The target is a transglutaminase from Rhodobacterales, or possibly one domain of it.

Target sequence: MLSLALLVGQPAQALQKTSFLQPVRYVVAPQGARQLCSDNSWACSVSPRARQISRADLAAIDQVNRTVNRQTRSIADIIQFQEEENWSLPTSRGGDCEDFALLKKRELIRLGYPAQALLIATVLDKKRRGHAVLVVRTETGDLVLDNLTNSIKKWSETGYIFLRMQDPRTPSKWVSVATAY

The starting design is a 71-residue minibinder: NLAARLMRIFQQMIQLRQIEQQMKKTFGKDDDDEDSFGENSVYGKFFGKQRRKLRRRFRRVLKKYLKELAQ

Backbone model:
């Protein structure tokens, strides 16, 4: 009994108990997001009457994610093709990944979801390349909308290392985020 | 081959316009103060950015192609 609790509890419980990405400190916005709020004031607003996103909302969120992913897939392929034919070695993939997340954020805000529940985040993928996703903060935890997959996963199940995120309380500011470990 | 690359980039510009038109049908609103696809909208800025990137790449490859032809 005690040995099984230790094996199950130490690393797995820490990940499962942390349903929400935890802000650590304020940081400067990522390079690709420095003009996010000045160019898109709606993406950085705070509503005092913000409702929580519940399980009942997930079907609509899934539909937006799938629709945007489907229609932007050819653009992502164009971007990847251009980078493969780049004359110089590619560096971190800034900028463009935040754009796909921003399109989803816009459509979800049009559906009435609050901007402070829809948080753009920068991450490192499993190959340690820079990427960006949209975090949907629900009543029960943070879910991830990703242009690379239609699957909506809990943040801890993505395998990504979360670096910076819009602050859930003040989305015009950015926070560093504790890694999933 | 630089000539094939130029043709590919040109086809990507055509594809980008077609995608923009399709997304306008899906997400466009006809009567909003902020037209979903106006040049200052999030979609207008997104497609404008992608068009500028393709044009820059086209010019860069074209410059190389013309230099090779001059040799």
């Amino acid at each position: 009994m005690l040995s099984l609790a230790l094996l199950v509890g130490q690393p797995a419980q820490a990940l499962q108990k942390t349903s929400f990405l935890q802000p650590v400190r304020y940081v400067v916005a990522p390079q690709g997001a420095r003009q996010l709020c000045s160019d898109n004031s709606w993406a950085c607003s705070v509503s005092p009457r913000a409702r929580q996103i519940s399980r009942a909302d997930l079907a609509a969120i899934d539909q937006v994610n799938r629709t945007v992913n489907r229609q932007t897939r050819s653009i992502a392929d164009i971007i990847q093709f251009q980078e493969e034919e780049n004359w110089s070695l590619p560096t971190s993939r800034g900028g463009d990944c935040e754009d796909f997340a921003l399109l989803k954020k816009r459509e979800l805000i049009r559906l009435g979801y609050p901007a402070q529940a829809l948080l753009i985040a920068t991450v490192l993928d499993k190959k340690r390349r820079g990427h960006a996703v949209l975090v949907v903060r629900t009543e029960t935890g943070d879910l991830v909308l990703d242009n690379l997959t239609n699957s909506i996963k809990k943040w801890s199940e993505t395998g990504y290392i979360f670096l910076r995120m819009q602050d859930p309380r003040t989305p015009s500011k950015w926070v560093s985020v504790a890694t999933a470990y | 081959n630089l000539a094939a690359r130029l043709m590919r980039i040109f086809q990507q510009m055509i594809q980008l316009r077609q995608i923009e038109q399709q997304m306008k049908k899906t997400f466009g609103k006809d009567d909003d103060d902020e037209d979903s696809f106006g040049e200052n909208s999030v979609y207008g800025k997104f497609f404008g950015k992608q068009r500028r990137k393709l044009r820059r790449r086209f010019r860069r490859v074209l410059k190389k192609y013309l230099k090779e032809l001059a040799q």

The site is mostly helical. Nonpolar target residues such as W42, I75, I78, I79, F100 and L103 lie among charged ones, including E85, D96, D99, R106 and E107, and the binder meets them with two helices. All structures and binding outcomes here are computed predictions, not measurements. Each trial edits the parent, the best design so far.

## Trial 1

Does L16F+M23E+Y43G+R60K make the binder stick better? No, predicted binding is far worse, and no reliable pose emerges. In the parent, binder Y43 rests on target L103 and hydrogen-bonds to target E107. Glycine lacks that side chain and tends to destabilize helices, a plausible part of the loss.

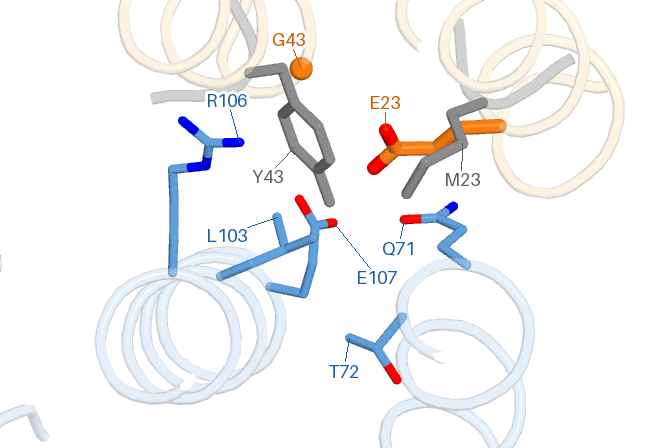
M23E and Y43G near target Q71, T72, L103 and E107, with old side chains gray, new ones orange and target residues blue. Only one of the repeated predictions is pictured each time, with dashes for its possible hydrogen bonds; the description keeps to bonds found in a majority of the models.

## Trial 2

How does Q22K+M23W+D30N+Q50F affect the thermodynamic favorability of binding? It is predicted to go down. Binder W23 adds contact with target I75 and L103, and binder F50 keeps glutamine's partners, while binder R8 leaves target F81. These contacts do not clearly explain the decline.

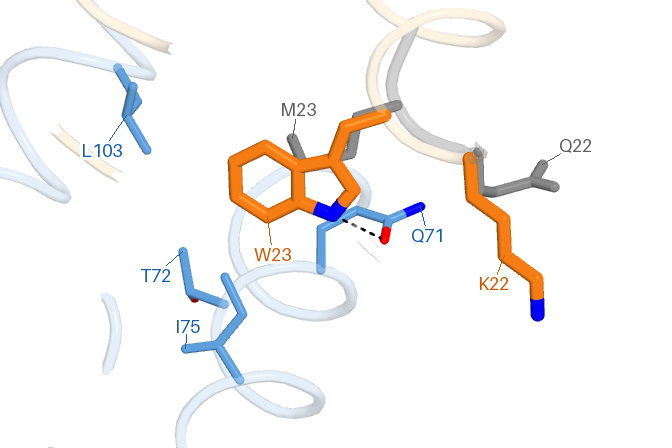
M23W and Q22K beside target Q71, T72, I75 and L103.

## Trial 3

Does L2F+T26M+V42F+R57K make the binder stickier? Yes, it is predicted to be stickier, and this becomes the parent. In helix 2, binder F42 meets the same target residues as valine (W42, L102, L103 and R106), but its ring may fill the space better. Binder M26 trades a hydrogen bond to target Q71 for packing against target T67, and binder K57 bonds to target Q82's backbone. No edit can be credited alone.

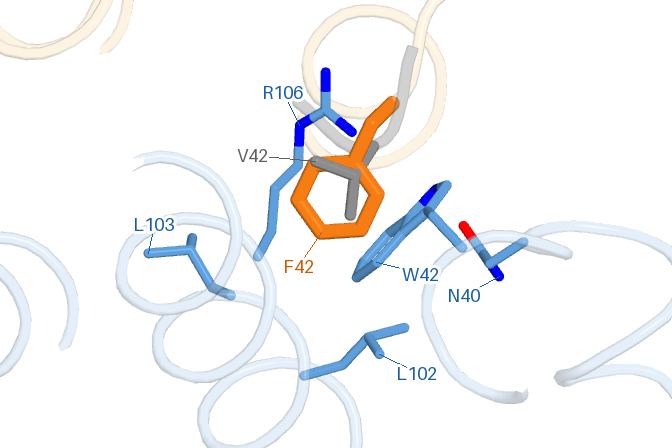
V42F among target W42, L102, L103 and R106.

## Trial 4

Does R5T+Q12N+I19L+F46L improve binding? No, modeled binding is much worse. Binder F46 lay against target I75, D99, F100 and L103, whereas leucine only grazes D99 and F100, probably leaving a gap. R5T removes a salt bridge to target E85, while binder L19 keeps isoleucine's partners.

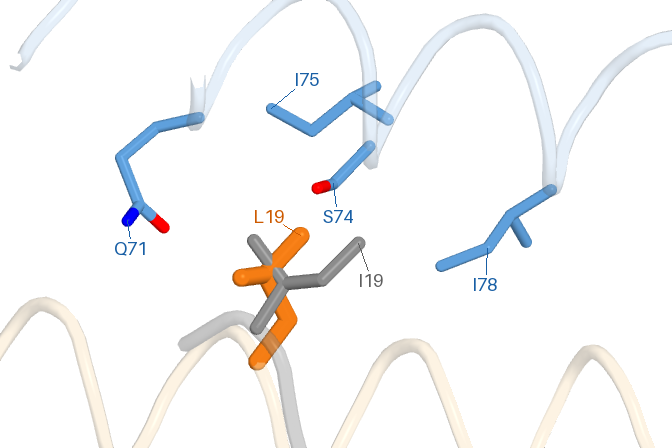
I19L beside target Q71, S74, I75 and I78.

## Trial 5

How is the favorability of binding affected by I9F+K29V+Q50F+K57M? It goes up in the prediction, and all four edits carry forward. Binder F50 gives up a hydrogen bond to target D96 but spreads across target I75, I79, D96 and F100, plausibly burying more nonpolar surface. K29V removes a positive charge near target R110, perhaps easing repulsion. Q50F also appeared in the unsuccessful second trial, so the accompanying residues matter.

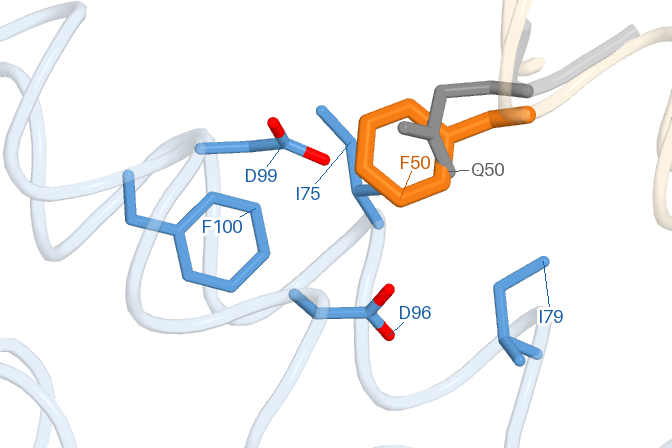
Q50F among target I75, I79, D96 and F100.

## Trial 6

Is the binder stickier with R5E+F27Q+F42I+K45A? No, it is predicted to be far less sticky and cannot be placed with confidence. Binder F27 had covered target V64, T67, V68 and E107, a partly nonpolar patch that glutamine probably suits less well. R5E also reverses the charge that paired with target E85.

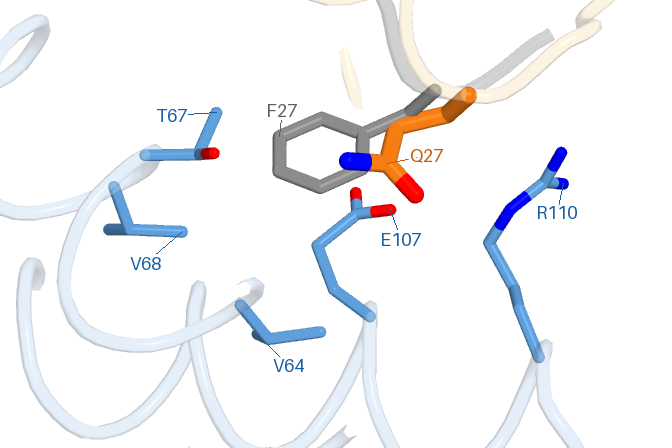
F27Q near target V64, T67, V68 and E107.

## Trial 7

Does M7E+M26T+V29K+M57R help the binder stick? No, computed binding is worse. Three edits restore starting residues and add polar contacts, including a salt bridge from binder R57 to target E83. However, binder T26 loses methionine's packing against target T67 and Q71, and binder Y43 leaves target L103. The polar gains, which compete with water, may not repay those losses.

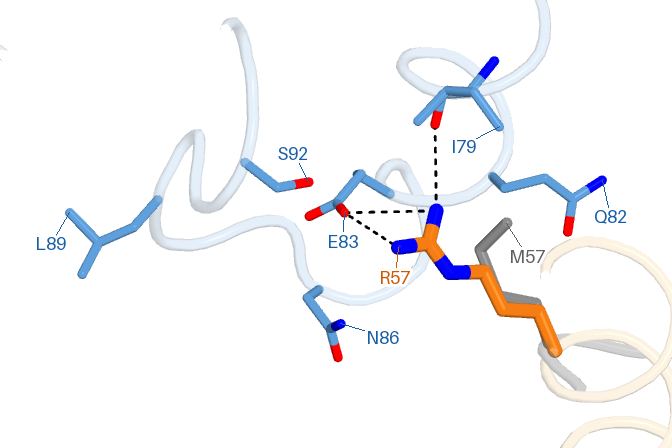
M57R beside target I79, Q82 and E83.

## Trial 8

What does R8Q+M23R+D32S+K49R do to the favorability of binding? It is predicted to fall sharply, leaving no dependable pose. Binder M23 had nestled against target Q71 and L103, where burying arginine's charge could be costly, though the other edits may contribute.

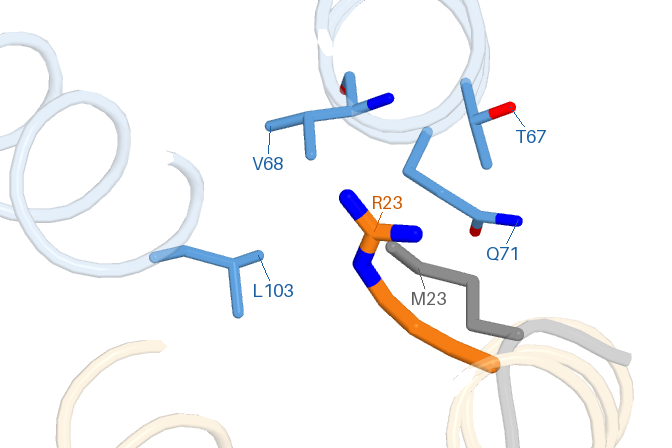
M23R near target T67, V68, Q71 and L103.

## Trial 9

Does F42E+F50R+K53L+M57N make the binder stickier? No, it is modeled as much less sticky. Binder E42 pairs with target R106 but loses target L102 and L103. Binder R50 pairs with target D96 and D99 but loses target I79 and F100, and K53L removes a salt bridge to target D96. New charge pairs appear to be poor substitutes for aromatic packing here.

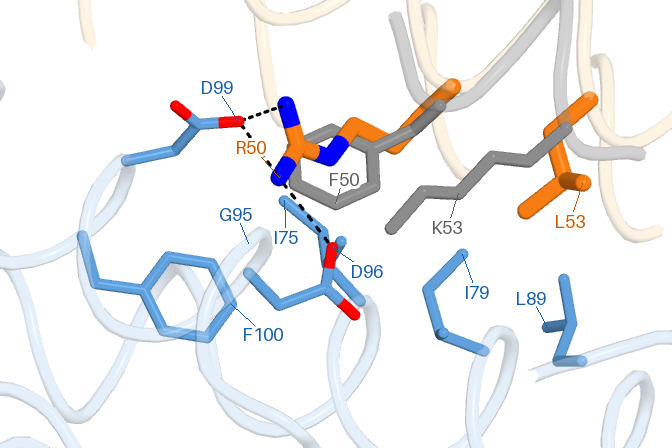
F50R and K53L among target I75, I79, D96, D99 and F100.

## Trial 10

Does the binder hold on better with D35E+Y43F+K45E+R60A? No, predicted binding is worse. Binder F43 still touches target L103 but lacks the hydroxyl that bonded to target E107. The other edited positions had little or no contact, making that bond a reasonable suspect, although those edits also make the binder more negative.

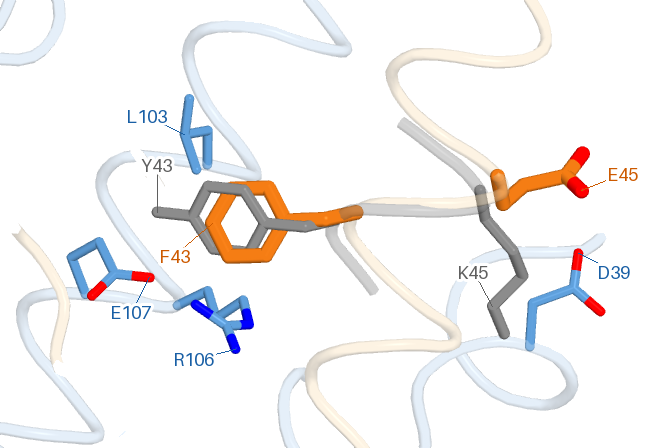
Y43F and K45E near target D39, L103, R106 and E107.

## Trial 11

How does the favorability of binding respond to I19F+M26Y+F27H+D35Y? It drops steeply in the prediction, with no trustworthy pose to inspect. Binder I19 and M26 both sat against target Q71, so two rings might crowd that helix. Histidine is also more polar than the binder F27 that covered target V64 and V68.

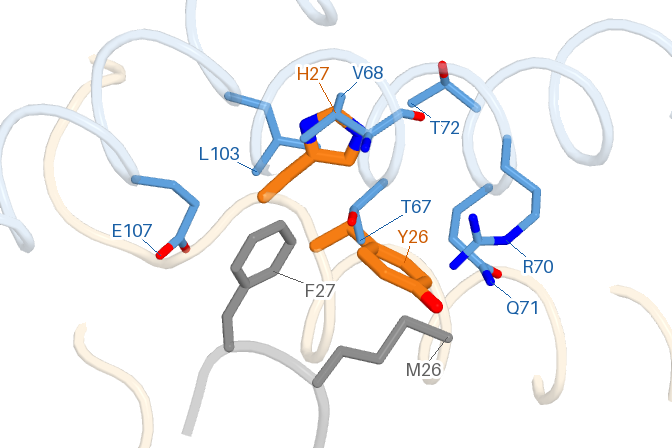
F27H and M26Y laid onto the parent's pose, near target T67, V68, Q71 and E107.

## Trial 12

Does R8L+D35V+F42D+R60E give a stickier binder? No, it is expected to be far less sticky. Binder D42 forms salt bridges with target R106 and R110 but abandons target L102 and L103, while binder L8 retains contact with target F81. As with glutamate earlier, the result suggests that covering the leucines matters more than matching nearby charges.

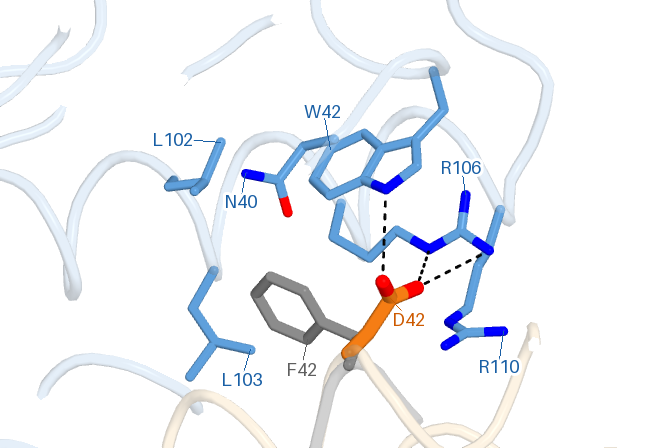
F42D among target W42, L102, L103, R106 and R110.

## Trial 13

Does Q12Y+I19Q+M26I+F42M strengthen binding? No, computed binding is far worse. Binder Q19 gains a hydrogen bond to target S74 but loses nonpolar contact with target I75. Binder M42 keeps all the ring's partners, so the contacts show no cost there, though a flexible chain may fit less snugly.

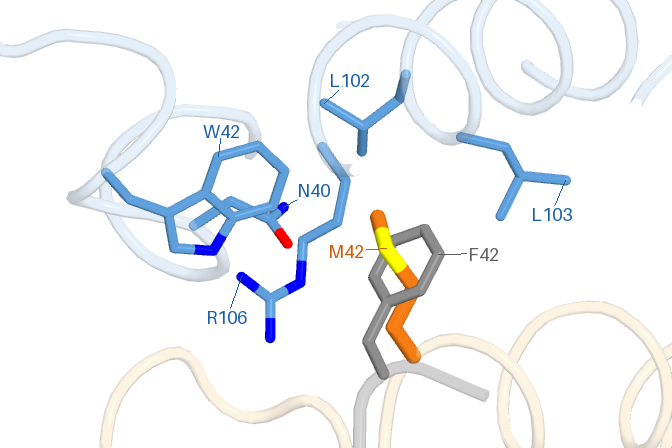
F42M among target W42, L102, L103 and R106.

## Trial 14

How does Q12Y+Y43R+L54M+M57S change the favorability of binding? It is predicted to go down greatly. Binder R43 forms a salt bridge with target E107, but loses target L103 and may be repelled by target R110. Binder M54 no longer reaches target I79, and binder S57 gives up packing against target Q82 and E83.

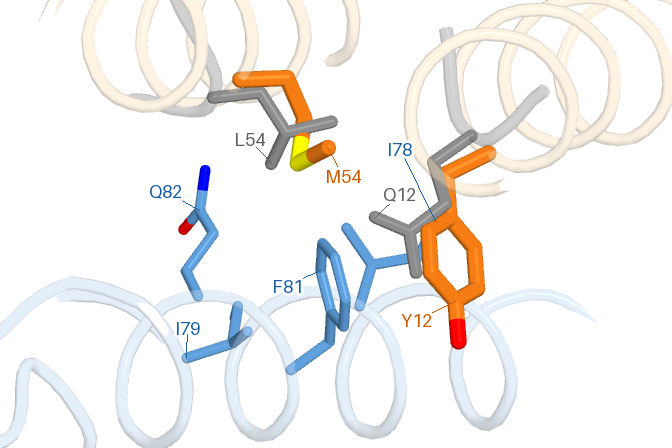
Q12Y and L54M beside target I78, I79, F81 and Q82.

## Trial 15

Is the binder stickier after R5N+Q15Y+L16M+V29Q? No, it is predicted to be less sticky. Binder Y15 and M16 keep their predecessors' partners, but binder N5 loses arginine's links to target E85 and N86. That loss may outweigh a new hydrogen bond from binder Q29 to target R106.

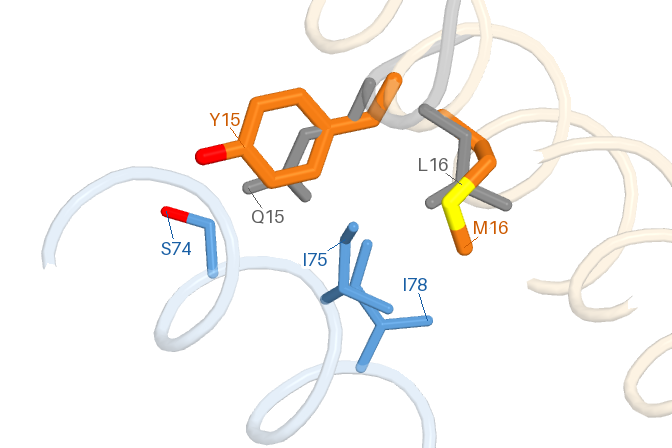
L16M and Q15Y beside target S74, I75 and I78.

## What the target wants

The best design comes from trial 5 and is predicted to bind far better than the start. It carries L2F+I9F+T26M+K29V+V42F+Q50F+R57M, although binder F2 and F9 make no lasting target contact.

Final sequence: NFAARLMRFFQQMIQLRQIEQQMKKMFGVDDDDEDSFGENSFYGKFFGKFRRKLRRMFRRVLKKYLKELAQ

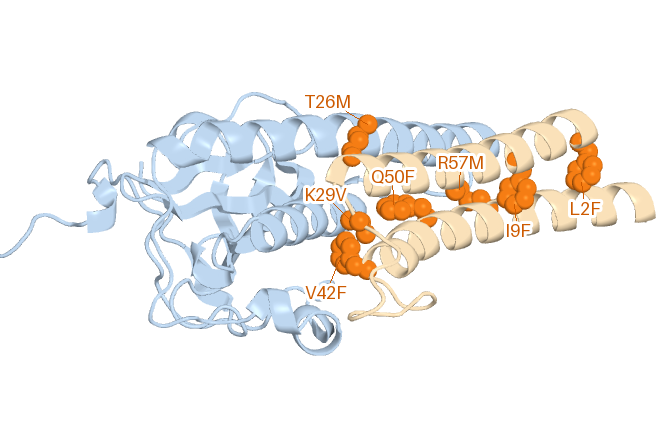
The final complex, with the target pale blue, the binder pale orange and side chains that differ from the start as orange spheres.

Because edits came in groups, preferences at single positions are inferences. The predictions favor an aromatic face on binder helix 2: F42 against target W42, L102 and L103, with binder F46 and F50 over target I75 and F100. On binder helix 1, they favor nonpolar I19, M23, M26 and F27 along the target stretch from V64 to I75.

Around this core, they favor keeping specific polar pairs: binder R5 with target E85, binder Y43 with target E107, and binder K49 and K53 with target D99 and D96, respectively. They disfavor charges at binder positions 23, 42 and 50, polar replacements at 19 and 27, a smaller side chain at 46, and giving up nonpolar packing to gain a salt bridge.